The starting design is a 63-residue minibinder with three helices, set against a mostly helical surface of its target, a BlaI/MecI/CopY family transcriptional regulator from Peptostreptococcaceae.

Starting binder: PPSPEERREIDALRFAYEAMLEIFGLPSPREAGISVREFLAGLTPVEAERARAIYREALRALQ

Target, possibly one domain of the protein: MNFNIKRLPDGEFSIMKIIWGLNPPITTHDISQSSNFDVNLKPQTVLTILARLTEKGFLTSERKGKERLYTPIISEKEYLDIETGDFLHRYSGNSMGSLIKTLCNESKLTKQDLDDLKIWFSKKE

In silico complex, binder last:
Amino acid sequence: MNFNIKRLPDGEFSIMKIIWGLNPPITTHDISQSSNFDVNLKPQTVLTILARLTEKGFLTSERKGKERLYTPIISEKEYLDIETGDFLHRYSGNSMGSLIKTLCNESKLTKQDLDDLKIWFSKKE
Amino acid sequence: PPSPEERREIDALRFAYEAMLEIFGLPSPREAGISVREFLAGLTPVEAERARAIYREALRALQ
Repeated sequence: MNFNIKRLPDGEFSIMKIIWGLNPPITTHDISQSSNFDVNLKPQTVLTILARLTEKGFLTSERKGKERLYTPIISEKEYLDIETGDFLHRYSGNSMGSLIKTLCNESKLTKQDLDDLKIWFSKKE
Repeated sequence: PPSPEERREIDALRFAYEAMLEIFGLPSPREAGISVREFLAGLTPVEAERARAIYREALRALQ
């Protein structure tokens, strides 16, 4: 199956991450109650984001009384599988080496940070 | 100085770290005011699975 899923802008991705952690059907109230919700987002902005996600095929919606109920079409696993593949494809071969060189110049990963990463990646099967 | 194998591991760790920030849409630990350890503990099961896959692929590609 070849889905044309594009990388989501950060604001839309943040809302989708909240939705994927909830049980559908989902209301705007459910989203605003999430511990991961950015309390600085205005209700109108959330509605705009939900409309865009629906238009992009990430959600379906239906009206029930005065509310809209949202249901994800694309799962978190499906989205991240595609984005991980796209990212790795972009940085295969020499492109990965170029990114690593840039990271060495720009990243402020300390020795402790690298040790924490190494330990985490060494554990868990 | 680090051995070639150690350098490869360090490079793969850096690559996987930056890929996680980009792909998962996460603020860096510094921006979020948390440690890398706290950042890693906060990954969802799907994010953790993908992070490990990215690291493994980076190790393979840097061979």

The binder's first helix lays F15 among target residues F87, L88, Y91, M96, L99 and I100, and brings L13, A16 and M20 against target F121. The second helix meets the target around L117, while the third reaches from target E76 to M96 and also holds W120 and F121. Every structure and binding effect described here is computed, and however believable, none has been measured. Each mutant is made from the best design so far, called the parent.

Q: What does L43Y do to a binder loop leucine that rests against target W120?

A: Predicted binding is reduced, and the leucine stays. The tyrosine still meets W120, but binder R52 loses its packing against that ring. The larger side chain may disturb how its neighbours share the tryptophan.

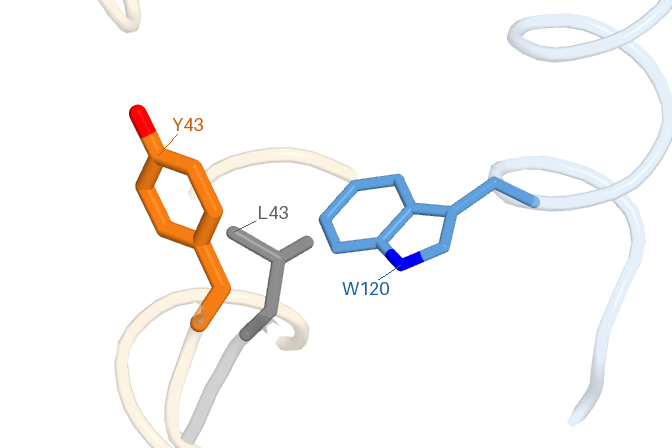
L43Y beside target W120, with the old side chain gray, the new one orange and target residues blue. Dashes in these pictures mark polar contacts in a single prediction; only those that persist from model to model count as bonds in the text.

Q: How does A16Y+R52G fare? Binder A16 touches target F121, while R52 lies against W120 and F121 and hydrogen-bonds to their backbone and that of K123.

A: The mutant comes out far behind in the prediction and is dropped. It has no reliable modelled placement, so its contacts are unknown. Tyrosine could crowd F121, while glycine removes the arginine's hydrogen bonds and may weaken the helix. Either or both could be responsible.

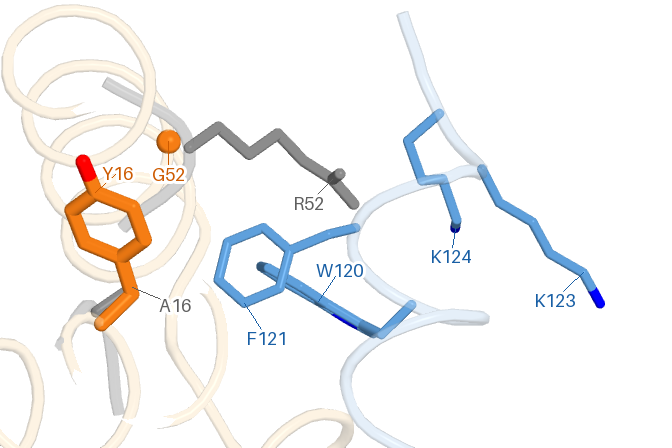
A16Y+R52G laid onto the parent's pose, near target W120, F121, K123 and K124.

Q: What follows from R30D+E47N, where binder R30 grazes target K108 and E47 sits near the similarly charged target E76?

A: Computed binding goes down, so neither change is kept. The loop aspartate has no lasting partner, and the asparagine in the third helix only brushes target D10. Binder E49 now pairs with target K17 but also approaches E76, so the repulsion may simply have moved.

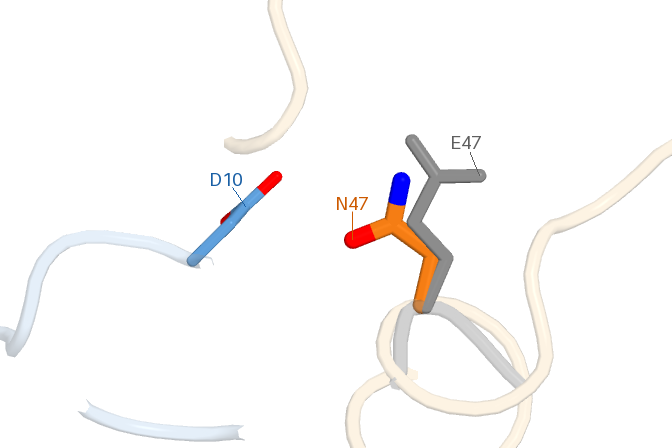
E47N near target D10, with the old binder laid onto the new pose.

Q: Does A61I matter at the end of the third helix, where alanine touches target M96?

A: Predicted binding is essentially unchanged, and the parent stands. Isoleucine meets the same methionine, suggesting that extra hydrophobic bulk finds little more to cover here.

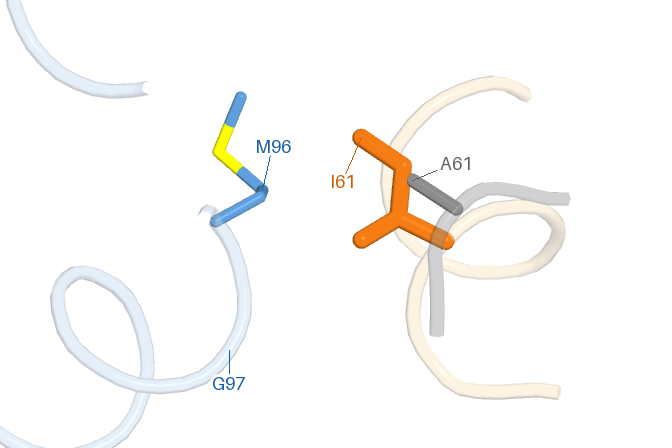
A61I beside target M96 and G97.

Q: What about E18R+A19S in the first helix, where E18 leans on target L103 and A19 on target F87?

A: This mutant underperforms in silico and is set aside. The arginine trades the L103 contact for a salt bridge with target E106, and the serine hardly reaches F87. A new charge pair probably does not repay the lost nonpolar packing, though the two changes cannot be judged separately.

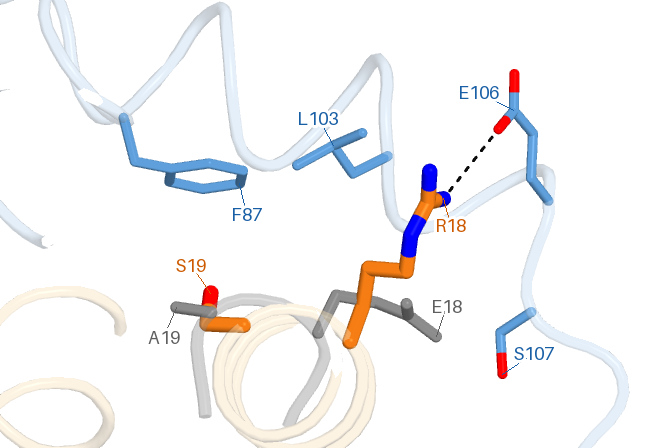
E18R+A19S with target F87, L103, E106 and S107.

Q: What happens with G25R, in the loop after the first helix, where glycine makes only faint contact with target F13 and K17?

A: Predicted binding is improved, and this mutant becomes the parent. The arginine forms salt bridges with target D10 and E83, hydrogen-bonds to Y79 and the backbone of L8, and lies along F13 and R7. Its long side chain seems to reach an acidic site that glycine left empty, with enough partners to outweigh the nearby positive charge of target R7.

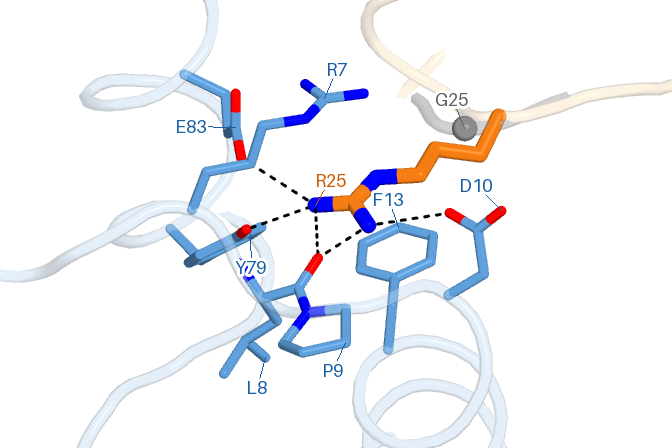
G25R among target R7, L8, D10, F13, Y79 and E83.

Q: How does the second helix take V36N+L40I? Binder V36 contacts target D113, D116 and L117, and L40 contacts L117 and W120.

A: The pair comes out behind in the prediction and is not carried forward. Asparagine hydrogen-bonds to both aspartates, and isoleucine keeps the leucine's partners. The new bonds may not cover the cost of taking polar groups out of water, and asparagine is also a poor helix former.

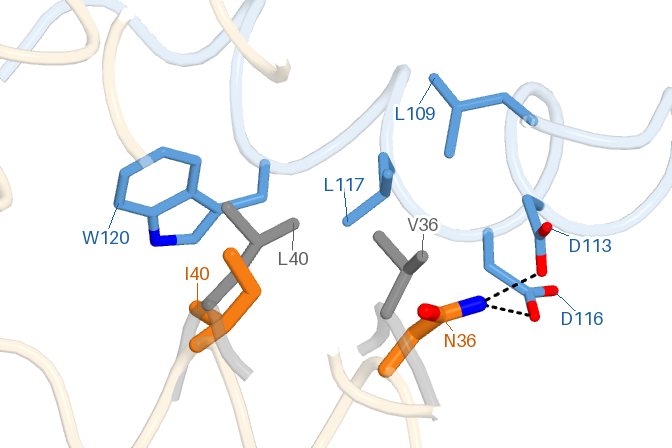
V36N+L40I with target D113, D116, L117 and W120.

Q: What is the effect of E22I+R25G? Binder E22 touches target F87 and pairs with R90, while R25 bridges target D10 and E83.

A: Computed binding goes down, and the parent is retained. Isoleucine keeps the F87 contact without the salt bridge, and glycine offers just a backbone hydrogen bond to target K17. Losing the arginine's network is the likely cause, given what G25R did alone.

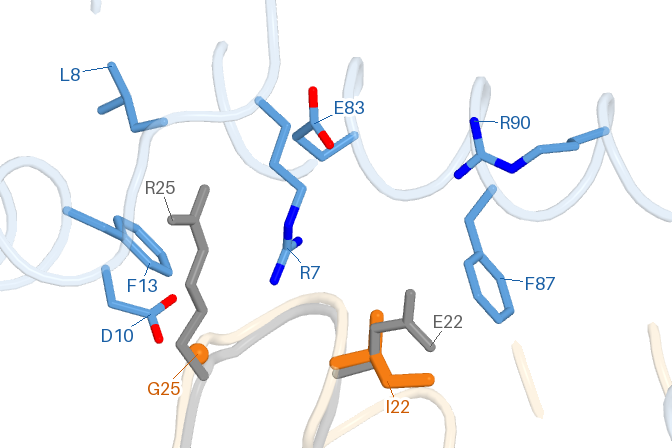
E22I+R25G with target R7, D10, F13, E83, F87 and R90.

Q: What comes of A48R+R50T in the third helix? Binder A48 touches target W120, and R50 pairs with target D81 while sitting close to the positive K77.

A: The mutant outperforms the parent in silico, and both changes are carried forward. R48 lies against W120, T50 lightly touches target L80 and T84, and binder E49 gains a salt bridge with K77. A longer side chain on the tryptophan and less repulsion near K77 could both help, despite the lost D81 pairing, but neither change is tested alone.

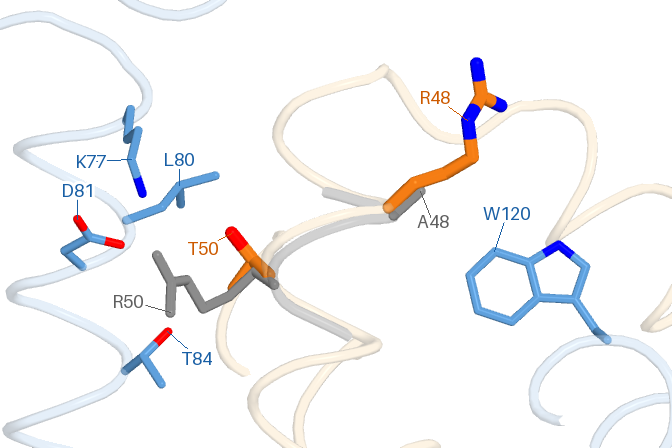
A48R+R50T with target K77, L80, D81, T84 and W120.

Q: What does E22I do by itself, now that the glutamate touches target F87 and holds target R7 through a salt bridge and a backbone hydrogen bond?

A: It comes out about level in the prediction and is not adopted. Isoleucine keeps only the F87 contact, so the links to R7 appear dispensable. This also points to R25G as the costly half of the earlier pair.

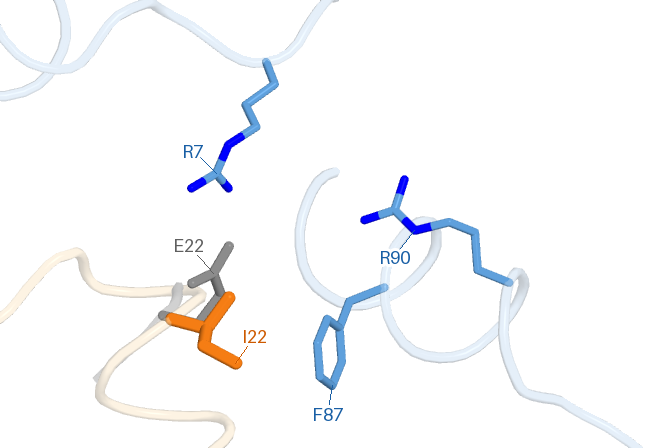
E22I near target R7, F87 and R90.

Q: And E9Q+I23L, toward opposite ends of the first helix, where E9 meets target K118 and I23 meets target T84 and F87?

A: Computed binding holds about steady, leaving the parent in place. Both new residues keep the old partners, and leucine also reaches target E83. These conservative swaps seem to do much the same job as the originals.

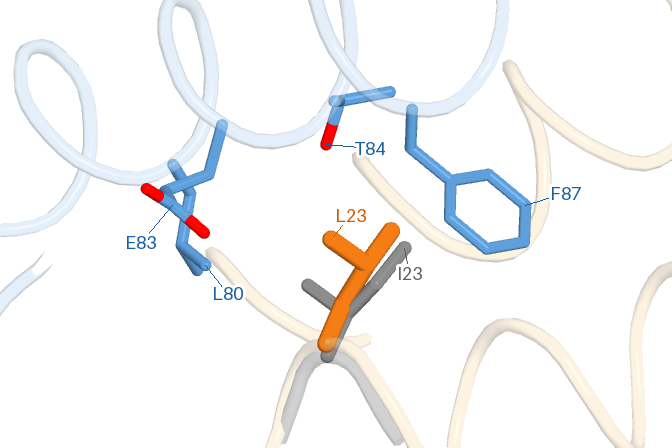
I23L with target L80, E83, T84 and F87.

Q: Where does V36R+L40V lead, with binder V36 currently against target D113 and L117, and L40 against L117 and W120?

A: Predicted binding is sharply reduced, and the mutant is discarded. Arginine makes a salt bridge with D113 and valine still touches W120, but neither reaches L117. Binder R52 also loses its hydrogen bond to the backbone of target F121. Uncovering L117 plausibly explains why this pair costs more than V36N+L40I, which kept that contact.

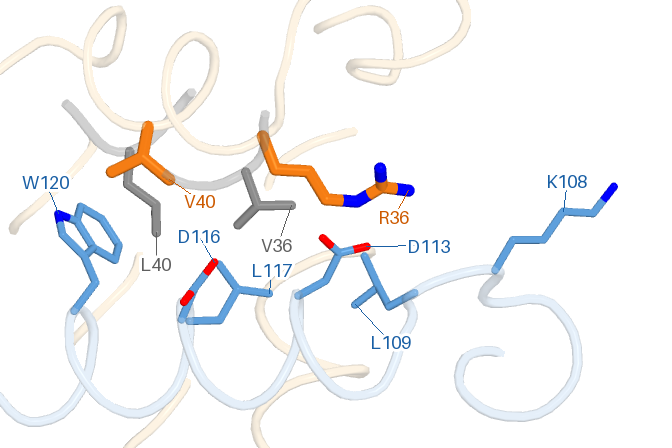
V36R+L40V with target D113, D116, L117 and W120.

Q: How does A16S+M20P turn out, at two first-helix positions that both touch target F121?

A: It underperforms in silico and is left behind. Serine stays against F121, but proline makes no consistent target contact, and binder E22 loses its links to target R7. Proline lacks methionine's reach and interrupts helical hydrogen bonding, making it the likelier cause, although serine may contribute.

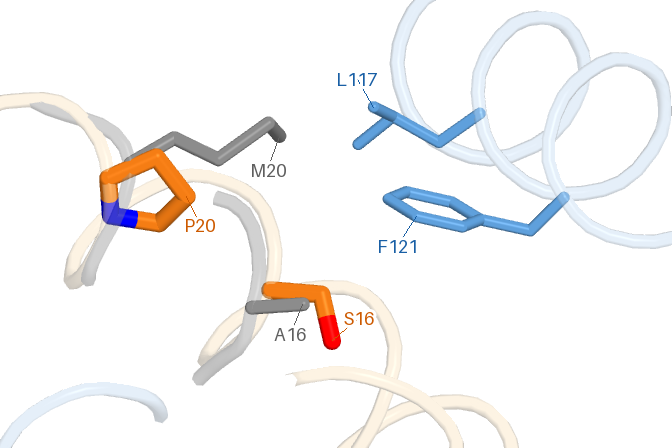
A16S+M20P beside target L117 and F121.

Q: What does E18V+V46A bring? In this parent, binder E18 only skims target S107, and V46 rests on target E76 and K77.

A: Computed binding goes up, making this the new parent. V18 settles against target L103, a suitable partner for a nonpolar side chain. A46 keeps both contacts at the start of the third helix, while binder T44, E49 and T50 gain packing with target E76, K77 and L80, respectively. The smaller residue may let that region sit closer, but the credit cannot be divided between the changes.

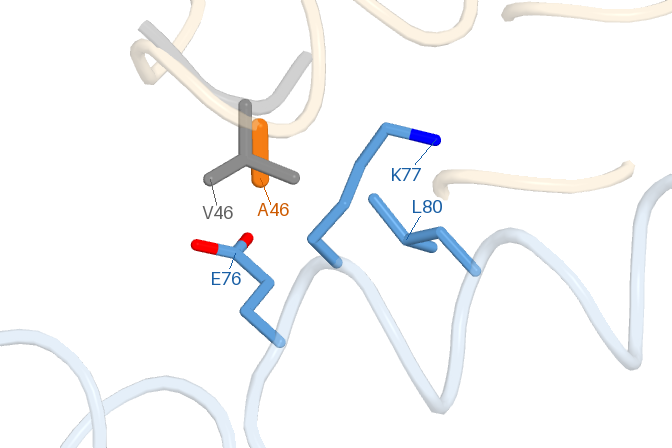
V46A with target E76, K77 and L80.

Q: Does E57A make a difference in the third helix, where the glutamate lies against target L88?

A: Predicted binding is about the same, so E57 remains. Alanine touches L88 too, which suggests that this contact needs neither the charge nor the full length of glutamate.

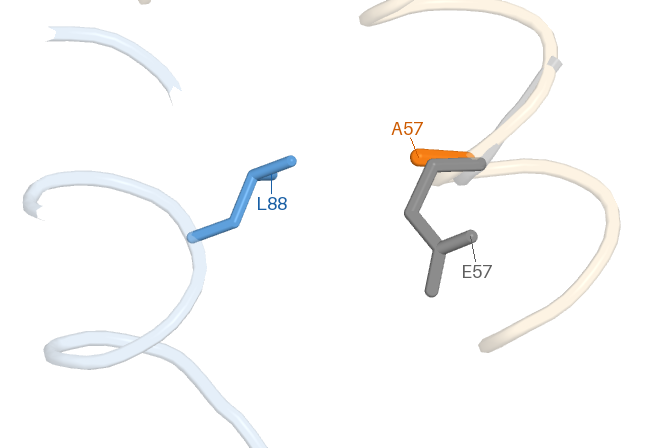
E57A beside target L88.

Q: What does R25G do alone, given the arginine's contacts with target L8, D10, F13, Y79 and E83?

A: The mutant falls behind in the prediction, and R25 is kept. Glycine merely brushes target F13 and K17, and no other contacts shift. That supports the inference that the arginine's own interactions give this position its value.

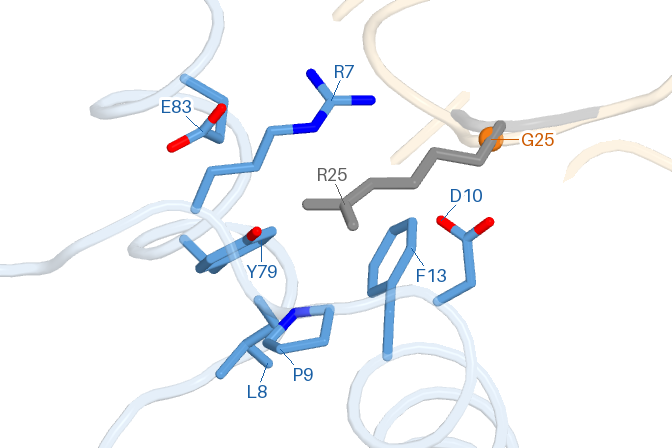
R25G among target R7, L8, D10, F13, Y79 and E83.

Q: How does E22D+A61E compare, where binder E22 pairs with target R7 and touches F87, and A61 touches target M96?

A: The result in silico is roughly a tie, and neither change is taken up. Aspartate keeps F87 and bridges to both target R7 and R90. Glutamate meets target S92 and M96 and hydrogen-bonds to the backbone of G93. The contacts do not explain why these additions bring no gain.

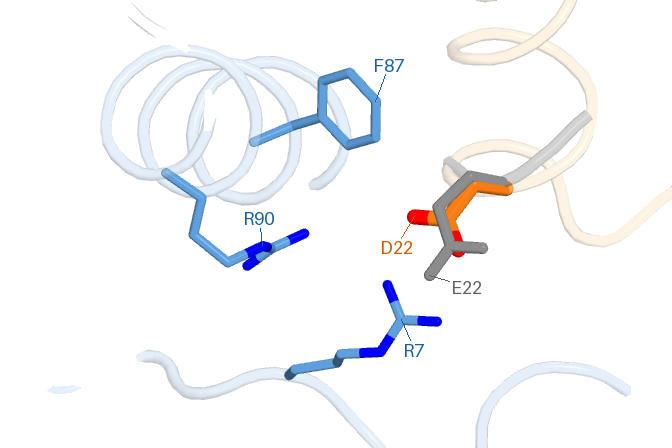
E22D with target R7, F87 and R90.

The best design overall is E18V+G25R+V46A+A48R+R50T, which comes out far ahead of the start in the prediction and has a confidently modelled interface.

Final binder: PPSPEERREIDALRFAYVAMLEIFRLPSPREAGISVREFLAGLTPAERETARAIYREALRALQ

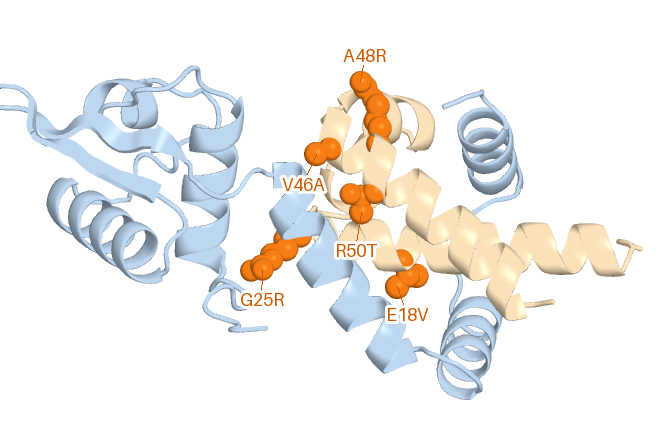
The final complex, with the target pale blue, the binder pale orange and the side chains that differ from the start as orange spheres.

The predictions favor a binder that covers this target's hydrophobic surfaces and reaches its acidic site. Binder F15 supplies an aromatic ring to the patch around target F87 and M96, although it is never varied. Binder L13, A16, M20, V36, L40 and L43 provide nonpolar cover for target L117, W120 and F121, with binder R52 bonding to the adjacent backbone. The clearest single gain is arginine at binder position 25, facing target D10 and E83. Valine at 18 with alanine at 46, and arginine at 48 with threonine at 50, are favored as pairs.

Binder positions 9, 22, 23, 57 and 61 tolerate the replacements tried. The predictions disfavor tyrosine at 43, glycine at 25, and the paired changes that put proline in the first helix, polar residues at 36, or bulk at 16 alongside the loss of R52. They also warn against giving up packing on target L103 or L117 in exchange for a salt bridge.